Substitutions in a minibinder designed against a C-type lectin domain

The target was the C-type lectin domain of the C-type lectin domain family 3 member A homolog from Xenopus laevis.

Target sequence: IHKKCYLSFEETKHFHEANEDCIAKGGTLAIPRDSEENNALRDYGKKSLHGSGEFWLGINDMVNEGKFVDVNGVAITYFNWERIPKGGKRKNCALLNQASQGKWVDEVCRSLKKYICE

Starting binder sequence: DDKEEAREEAEELIKILIRLIKRAKKPIKELKRSSDGKKGKKLMKEIKKIIIQIIMLIKDLIKIIKEIQ

Predicted complex (target, then binder):
């Protein structure tokens, strides 16, 4: 069963700061493992963050460009990219985009975005 | 311009790195005192999460430092 407890945060943070905050609270940035979890996270974010914004996912390719891992260092097998990242633009971090019904976009990790902890 | 932005990002990453190192101290200390195998496994998981984030941060910092050069 993929039931998770989420906490959402309207305060915007860089990817690393957002994940640090989640770790301090006993979790990590949310990591959708399949389409069911992605949709649940999307729906939770729509309600709790009041809108059509973007929020951080716990997914990045900072260590090896083009090789996406979760914040636990585990290679991921589920992807929901709106456009497959081409890499090389320092867009090493993933966001869930509400405007695309929960598709993922890559973004510069230093960008200030809302986030959800799981 | 780009160099100043990268310098600011590096400073932020260094602050986070220091906090992560400090956060690791408590669970390491508790692991040393724990004789409970379940608690030990949980503490090791927590320590692993922090160390993995430290490694990702260091690699990101290295990329940023290369841009400043």
């Amino acid at each position: 069963i993929h039931k998770k407890c989420y906490l959402s945060f309207e305060e915007t943070k860089h990817f690393h700061e957002a994940n640090e905050d989640c770790i301090a609270k006993g979790g990590t940035l949310a990591i959708p493992r399949d389409s069911e979890e992605n949709n649940a996270l999307r729906d939770y974010g729509k309600k709790s963050l009041h809108g059509s914004g973007e929020f951080w996912l716990g997914i990045n390719d900072m260590v090896n460009e083009g090789k996406f891992v979760d914040v636990n260092g585990v290679a991921i097998t589920y992807f929901n990219w709106e456009r497959i990242p081409k890499g090389g633009k320092r867009k090493n971090c993933a966001l869930l985009n509400q405007a695309s019904q929960g598709k993922w976009v890559d973004e510069v990790c230093r960008s200030l975005k809302k986030y959800i902890c799981e | 311009d780009d160099k100043e932005e990268a310098r600011e990002e590096a400073e932020e990453l260094i602050k986070i790195l220091i906090r992560l190192i400090k956060r690791a101290k408590k669970p390491i200390k508790e692991l040393k005192r724990s004789s409970d195998g379940k608690k030990g496994k949980k503490l090791m998981k927590e320590i692993k999460k922090i160390i993995i984030q430290i490694i990702m941060l260091i690699k990101d910092l290295i990329k940023i430092i290369k841009e400043i050069q």

All structures and effects described here were predicted by computation and assessed at the binding interface; none was measured.

The first variant, R19K/I52V, scored about level with the starting design, which remained the template for further substitutions. In the template, R19 on the binder's first helix formed a salt bridge with target E20, while I52 on the second helix rested against target N72. Lysine preserved the positive charge and valine the branched, nonpolar character, but the variant could not be placed reliably on the target, so the fate of these contacts was unknown.

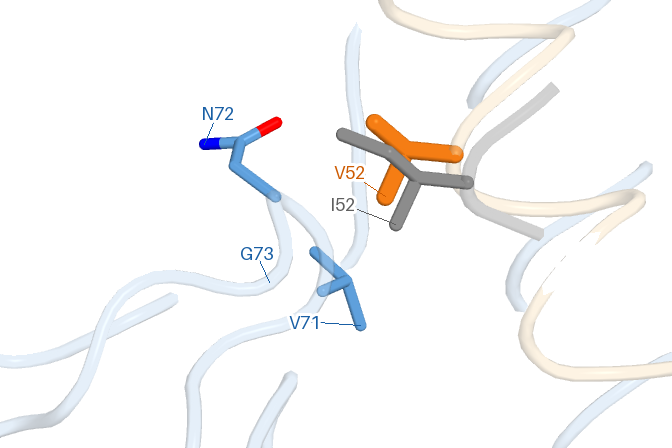
Binder substitution I52V near target V71, N72 and G73, with the old side chain in gray, the new one in orange and target residues in blue. The close-ups each come from a single predicted structure, whose polar contacts are dashed; the text follows the consensus of the predictions, so the two can differ.

E12R/D60N left predicted binding essentially unchanged and was not retained. Binder E12 had hydrogen bonded to target H14 while lying near the like-charged target E17. Arginine kept the hydrogen bond but approached target R110, exchanging one possible repulsion for another. On the second helix, D60 had hydrogen bonded to target H16 and lain against M62, whereas N60 only grazed both. Binder M56 also lost contact with target V71.

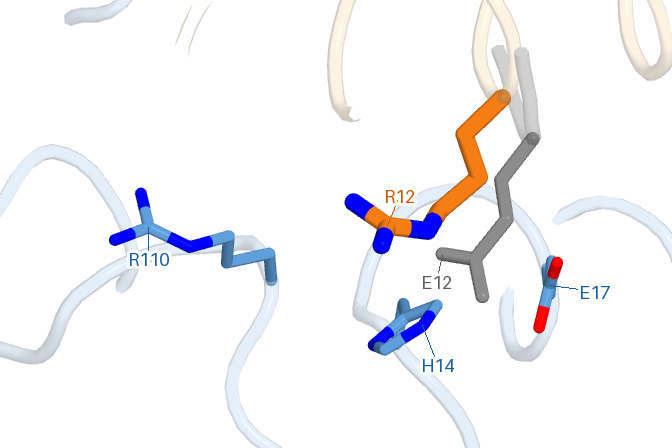
Binder substitution E12R with target H14, E17 and R110.

With E12N/M56L, the prediction again showed no clear difference, and the template stood. Asparagine removed the charge from the binder side chain beside target H14 and E17, and leucine replaced a flexible methionine that had lain against target M62 and V71. The modelled placement was too uncertain to show how either new residue was accommodated.

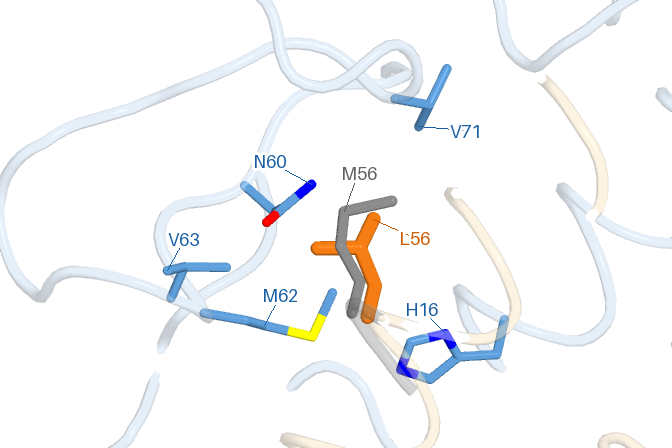
Binder substitution M56L with target H16, N60, M62, V63 and V71.

E5A/K63L was predicted to bind about as tightly as the template and was set aside. Position 5 of the binder's first helix had no consistent contact as either glutamate or alanine. Leucine at 63 gave up the lysine's salt bridge with target E65 and only brushed target M62, R90 and N92, while binder Q53 ceased to pack against target N19. The salt bridge therefore appeared dispensable.

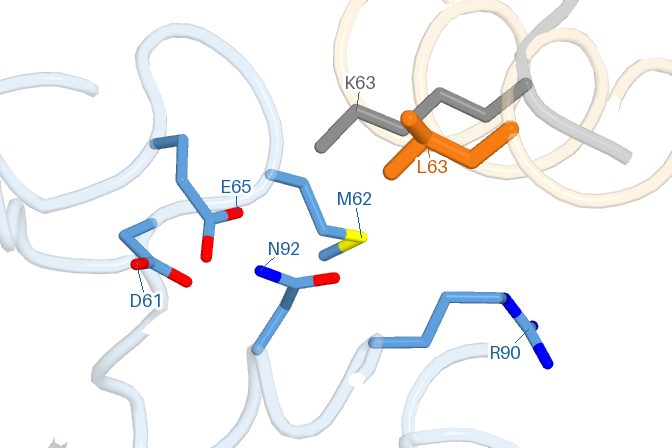
Binder substitution K63L with target D61, M62, E65, R90 and N92.

The variant K59L/E67W came out neither ahead nor behind, so the template was kept. On the binder's second helix, leucine took over the lysine's contact with target V63, consistent with an interaction that needed only a hydrocarbon surface. Tryptophan could not reproduce the salt bridge from E67 to target R90 and scarcely reached that residue. Binder M56 also lost contact with target M62, yet these changes had no evident net cost.

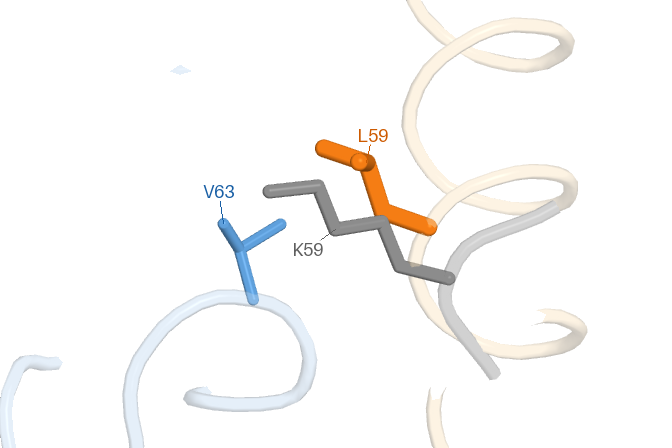
Binder substitution K59L beside target V63.

L57Q was expected to be a weaker binder than the template and was discarded. The leucine, on the binder's second helix, had packed against target H16. A polar amide may have been a poorer partner for the histidine ring, or may have disturbed packing between the binder's helices, but the variant had no dependable pose against which to check either explanation.

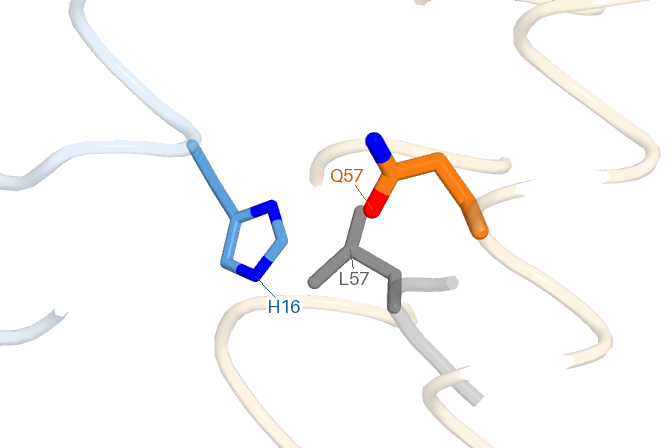
Binder substitution L57Q beside target H16.

Predicted binding was little affected by E5I, which was not carried forward. Neither glutamate nor isoleucine made a persistent contact with the target from this early part of the first helix. As with alanine, a nonpolar side chain apparently found nothing to pack against.

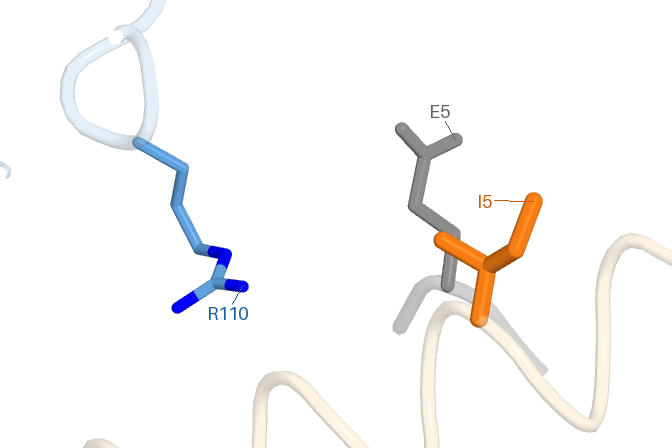
Binder substitution E5I near target R110.

E9G/R23Y scored on a par with the template and did not replace it. Both positions lay on the binder's first helix. Glycine removed the side chain that had rested on target R110, leaving only a marginal contact. Tyrosine lost the salt bridge from R23 to target E20 but still packed against target E20 and A24, suggesting that a positive charge was not essential at position 23.

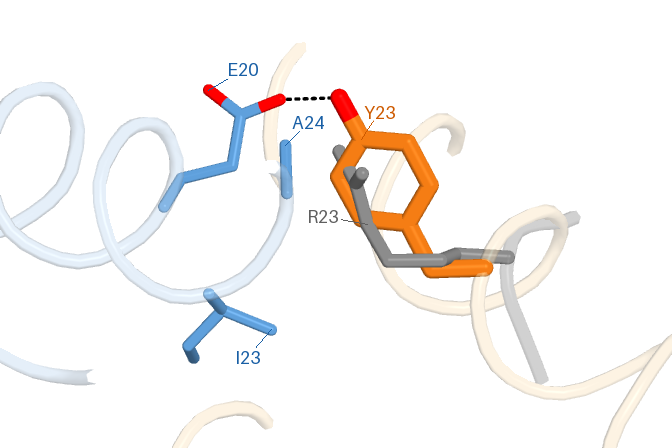
Binder substitution R23Y with target E20, I23 and A24.

R19Q came out behind in the prediction and was dropped. Glutamine could still donate hydrogen bonds, but lacked the reach and charge with which binder R19 had paired with target E20. Because the lysine-containing variant had held level, loss of charge was a plausible cause, although neither variant gave a trustworthy pose.

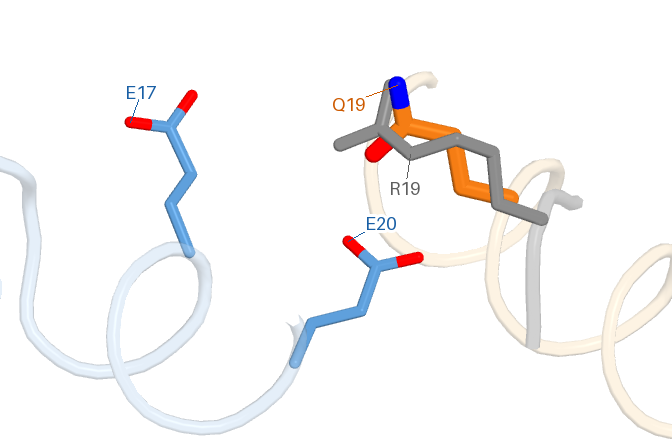
Binder substitution R19Q with target E17 and E20.

D60Q was predicted to bind much more tightly and became the new template. Like aspartate, glutamine hydrogen bonded to target H16 and lay against M62, but it also packed against the histidine, and the binder shifted on the target. Binder L20 now met target I23, and binder Q53 gained hydrogen bonds to target N72 and the backbone of V71. In exchange, Q53 stopped packing against target N19, and binder M56 left target M62 and V71.

Neutralizing position 60 was probably not sufficient, since the asparagine in E12R/D60N had hardly reached H16. The additional methylene of glutamine may have allowed the hydrogen bond to persist while the helices settled into a better fit.

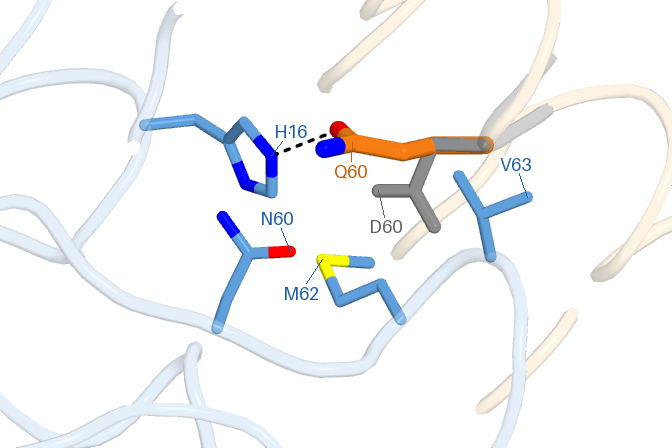
Binder substitution D60Q with target H16, N60, M62 and V63, the old binder being superimposed on the new pose.

D1Q/E9Q scored above the D60Q template and succeeded it. Position 1, in the loop at the binder's N terminus, had no stable target contact before or after. In the shifted pose, E9 had lain against target M62 and R110 and formed a salt bridge with R90; glutamine kept the packing without the salt bridge. Binder L57 and Q60 also ceased to pack against target H16. These losses did not explain the gain, and neither substitution was tested alone.

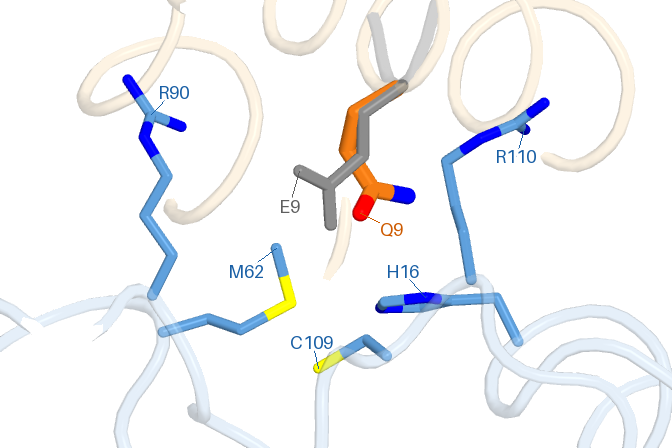
Binder substitution E9Q with target H16, M62, R90, C109 and R110.

Predicted binding was much weaker with R19Y, so D1Q/E9Q/D60Q remained the template. Tyrosine still packed against target E20, but offered a neutral hydrogen bond in place of the salt bridge, and the neighboring binder L20 lost contact with target I23. Together with R19Q, this suggested that position 19 needed a positive charge opposite E20, for which a polar group was an inadequate replacement.

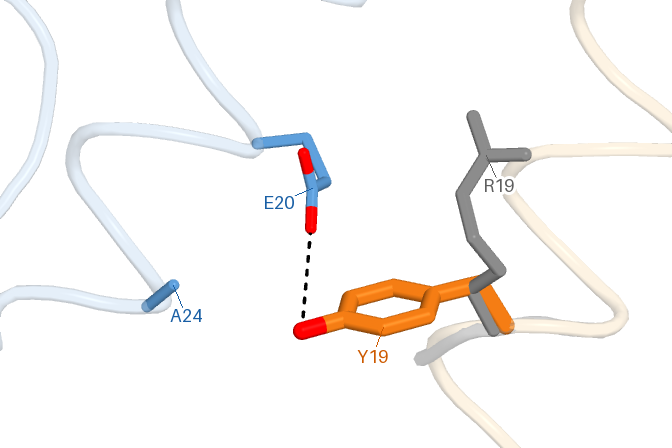
Binder substitution R19Y with target E20 and A24.

E12M/M56L fell far behind in the prediction and was rejected. In this template, binder E12 hydrogen bonded to target H14 and formed a salt bridge with R110. Methionine packed against target H14, H16 and R110 but made neither polar interaction. At binder position 56, leucine lay against target N72 and G73, as methionine now did in the template. Binder E5 gained a salt bridge with R110, while binder L20 left target I23. The lost polar interactions were a possible cause, but this variant could not separate the substitutions.

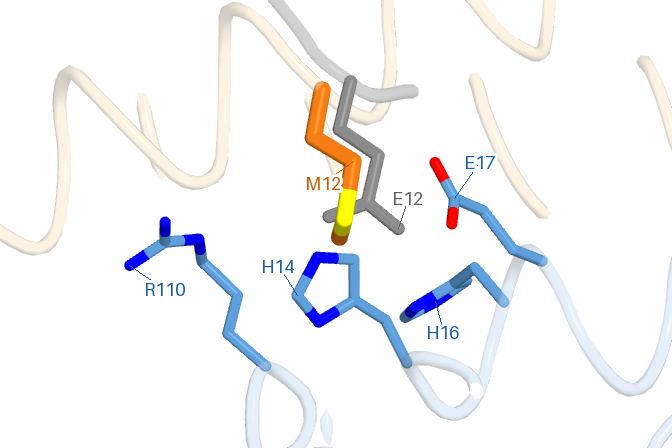
Binder substitution E12M with target H14, H16, E17 and R110.

K49R made no appreciable difference to predicted binding and was not adopted. The lysine, on the binder's second helix, had only skimmed target G26. Arginine packed against that glycine and hydrogen bonded to the backbone of target I23 and G27. These added bonds may have done little more than replace bonds to water.

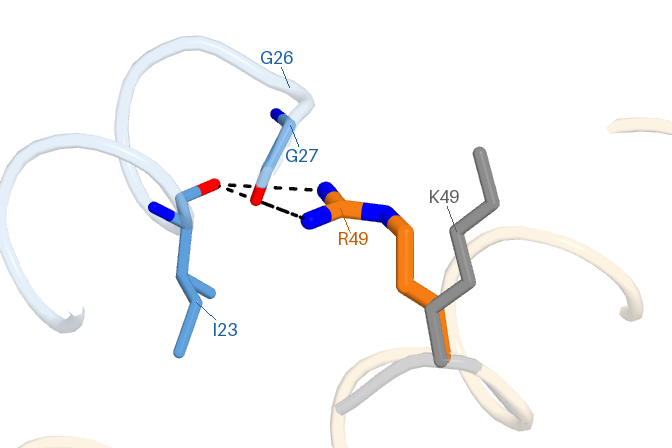
Binder substitution K49R with target I23, G26 and G27.

The variant E46M also scored close to the template, which was retained. This position on the binder's second helix made no lasting contact with the target as either residue, consistent with the indifference to its charge.

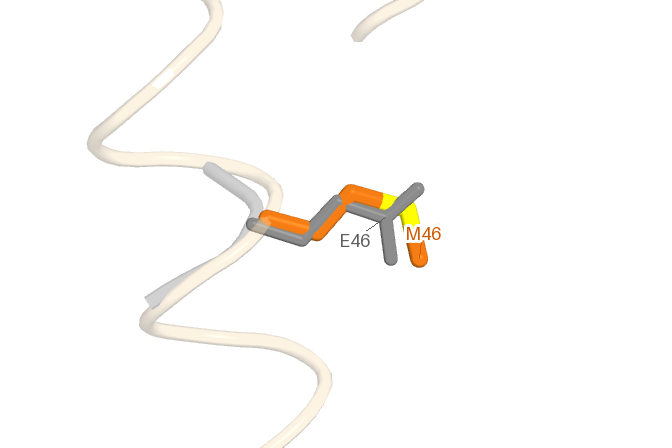
Binder substitution E46M, with no target residue close enough to be drawn.

E46M/L57T was predicted to bind more weakly and was not kept. Since E46M alone had been neutral and again made no contact, the threonine was the likely cause. Binder L57 had only a glancing contact with target H16 in this template, and T57 had none. Elsewhere, binder I16 lost target E17 and binder L20 lost target I23. As glutamine had also fared poorly here, leucine may have helped to position the binder's helices through nonpolar packing.

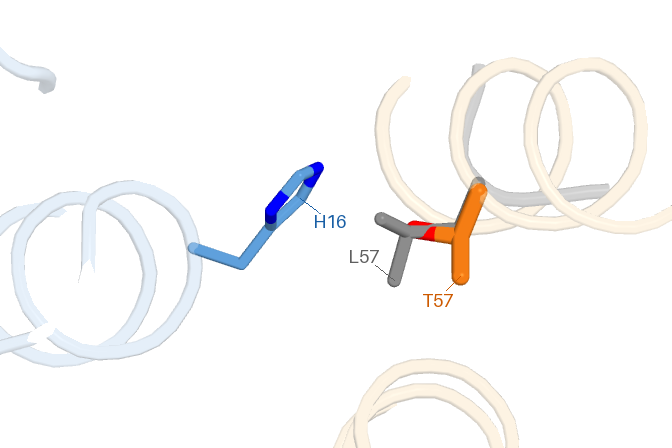
Binder substitution L57T beside target H16.

M56L alone scored below the template and was likewise discarded. Leucine kept the contacts with target N72 and G73, and binder E8 and I64 gained packing against target R110 and M62, respectively, but binder L20 again parted from target I23. The branched side chain may have fitted this pose less well than methionine, a penalty not apparent in E12N/M56L before the shift. The decline was smaller than for E12M/M56L, implying that E12M had carried a cost of its own.

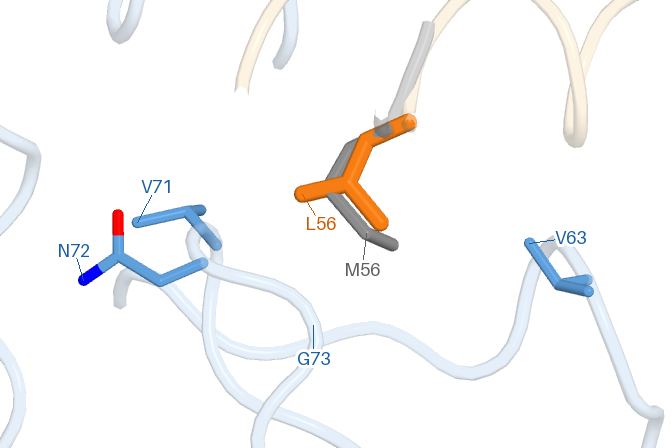
Binder substitution M56L with target V63, V71, N72 and G73.

The best design overall was D1Q/E9Q/D60Q, which had a confidently modelled interface and was expected to be a far stronger binder than the starting design.

Final binder sequence: QDKEEAREQAEELIKILIRLIKRAKKPIKELKRSSDGKKGKKLMKEIKKIIIQIIMLIKQLIKIIKEIQ

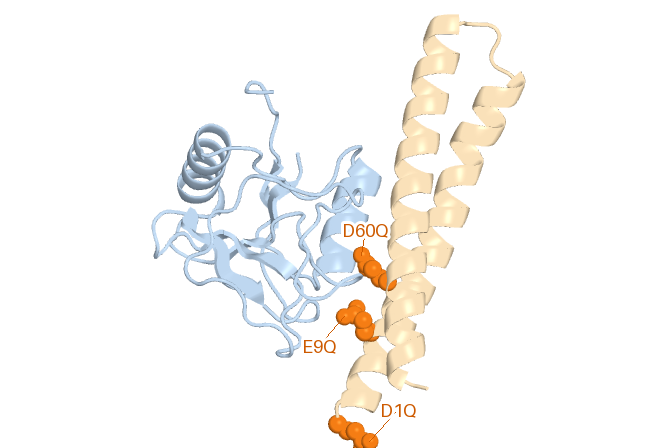
The whole final complex, with the target in pale blue, the binder in pale orange and side chains differing from the start as orange spheres.

For this target, the predictions favored glutamine at binder position 60, hydrogen bonding to target H16 and lying against M62, and a positive side chain at 19, preferably the existing arginine, opposite target E20. In the final pose they also favored glutamate at 12, beside target H14 and R110, flexible methionine at 56 against target N72 and G73, and leucine at 57. Glutamines at 1 and 9 were beneficial as a pair.

Binder L13 and I16 provided nonpolar packing around target H16, E17 and E20, while Q53 hydrogen bonded to target N19, N72 and the V71 backbone, although none of these was varied. Contact between binder L20 and target I23 appeared with the large gain and was absent from every later variant that scored lower, making it a plausible marker of the preferred pose. The predictions argued against neutral residues at 19, polar residues at 57 and, in the final pose, methionine at 12 or leucine at 56. They gave no reward for nonpolar side chains at the noncontacting positions 5 and 46, or for extra hydrogen bonds from position 49.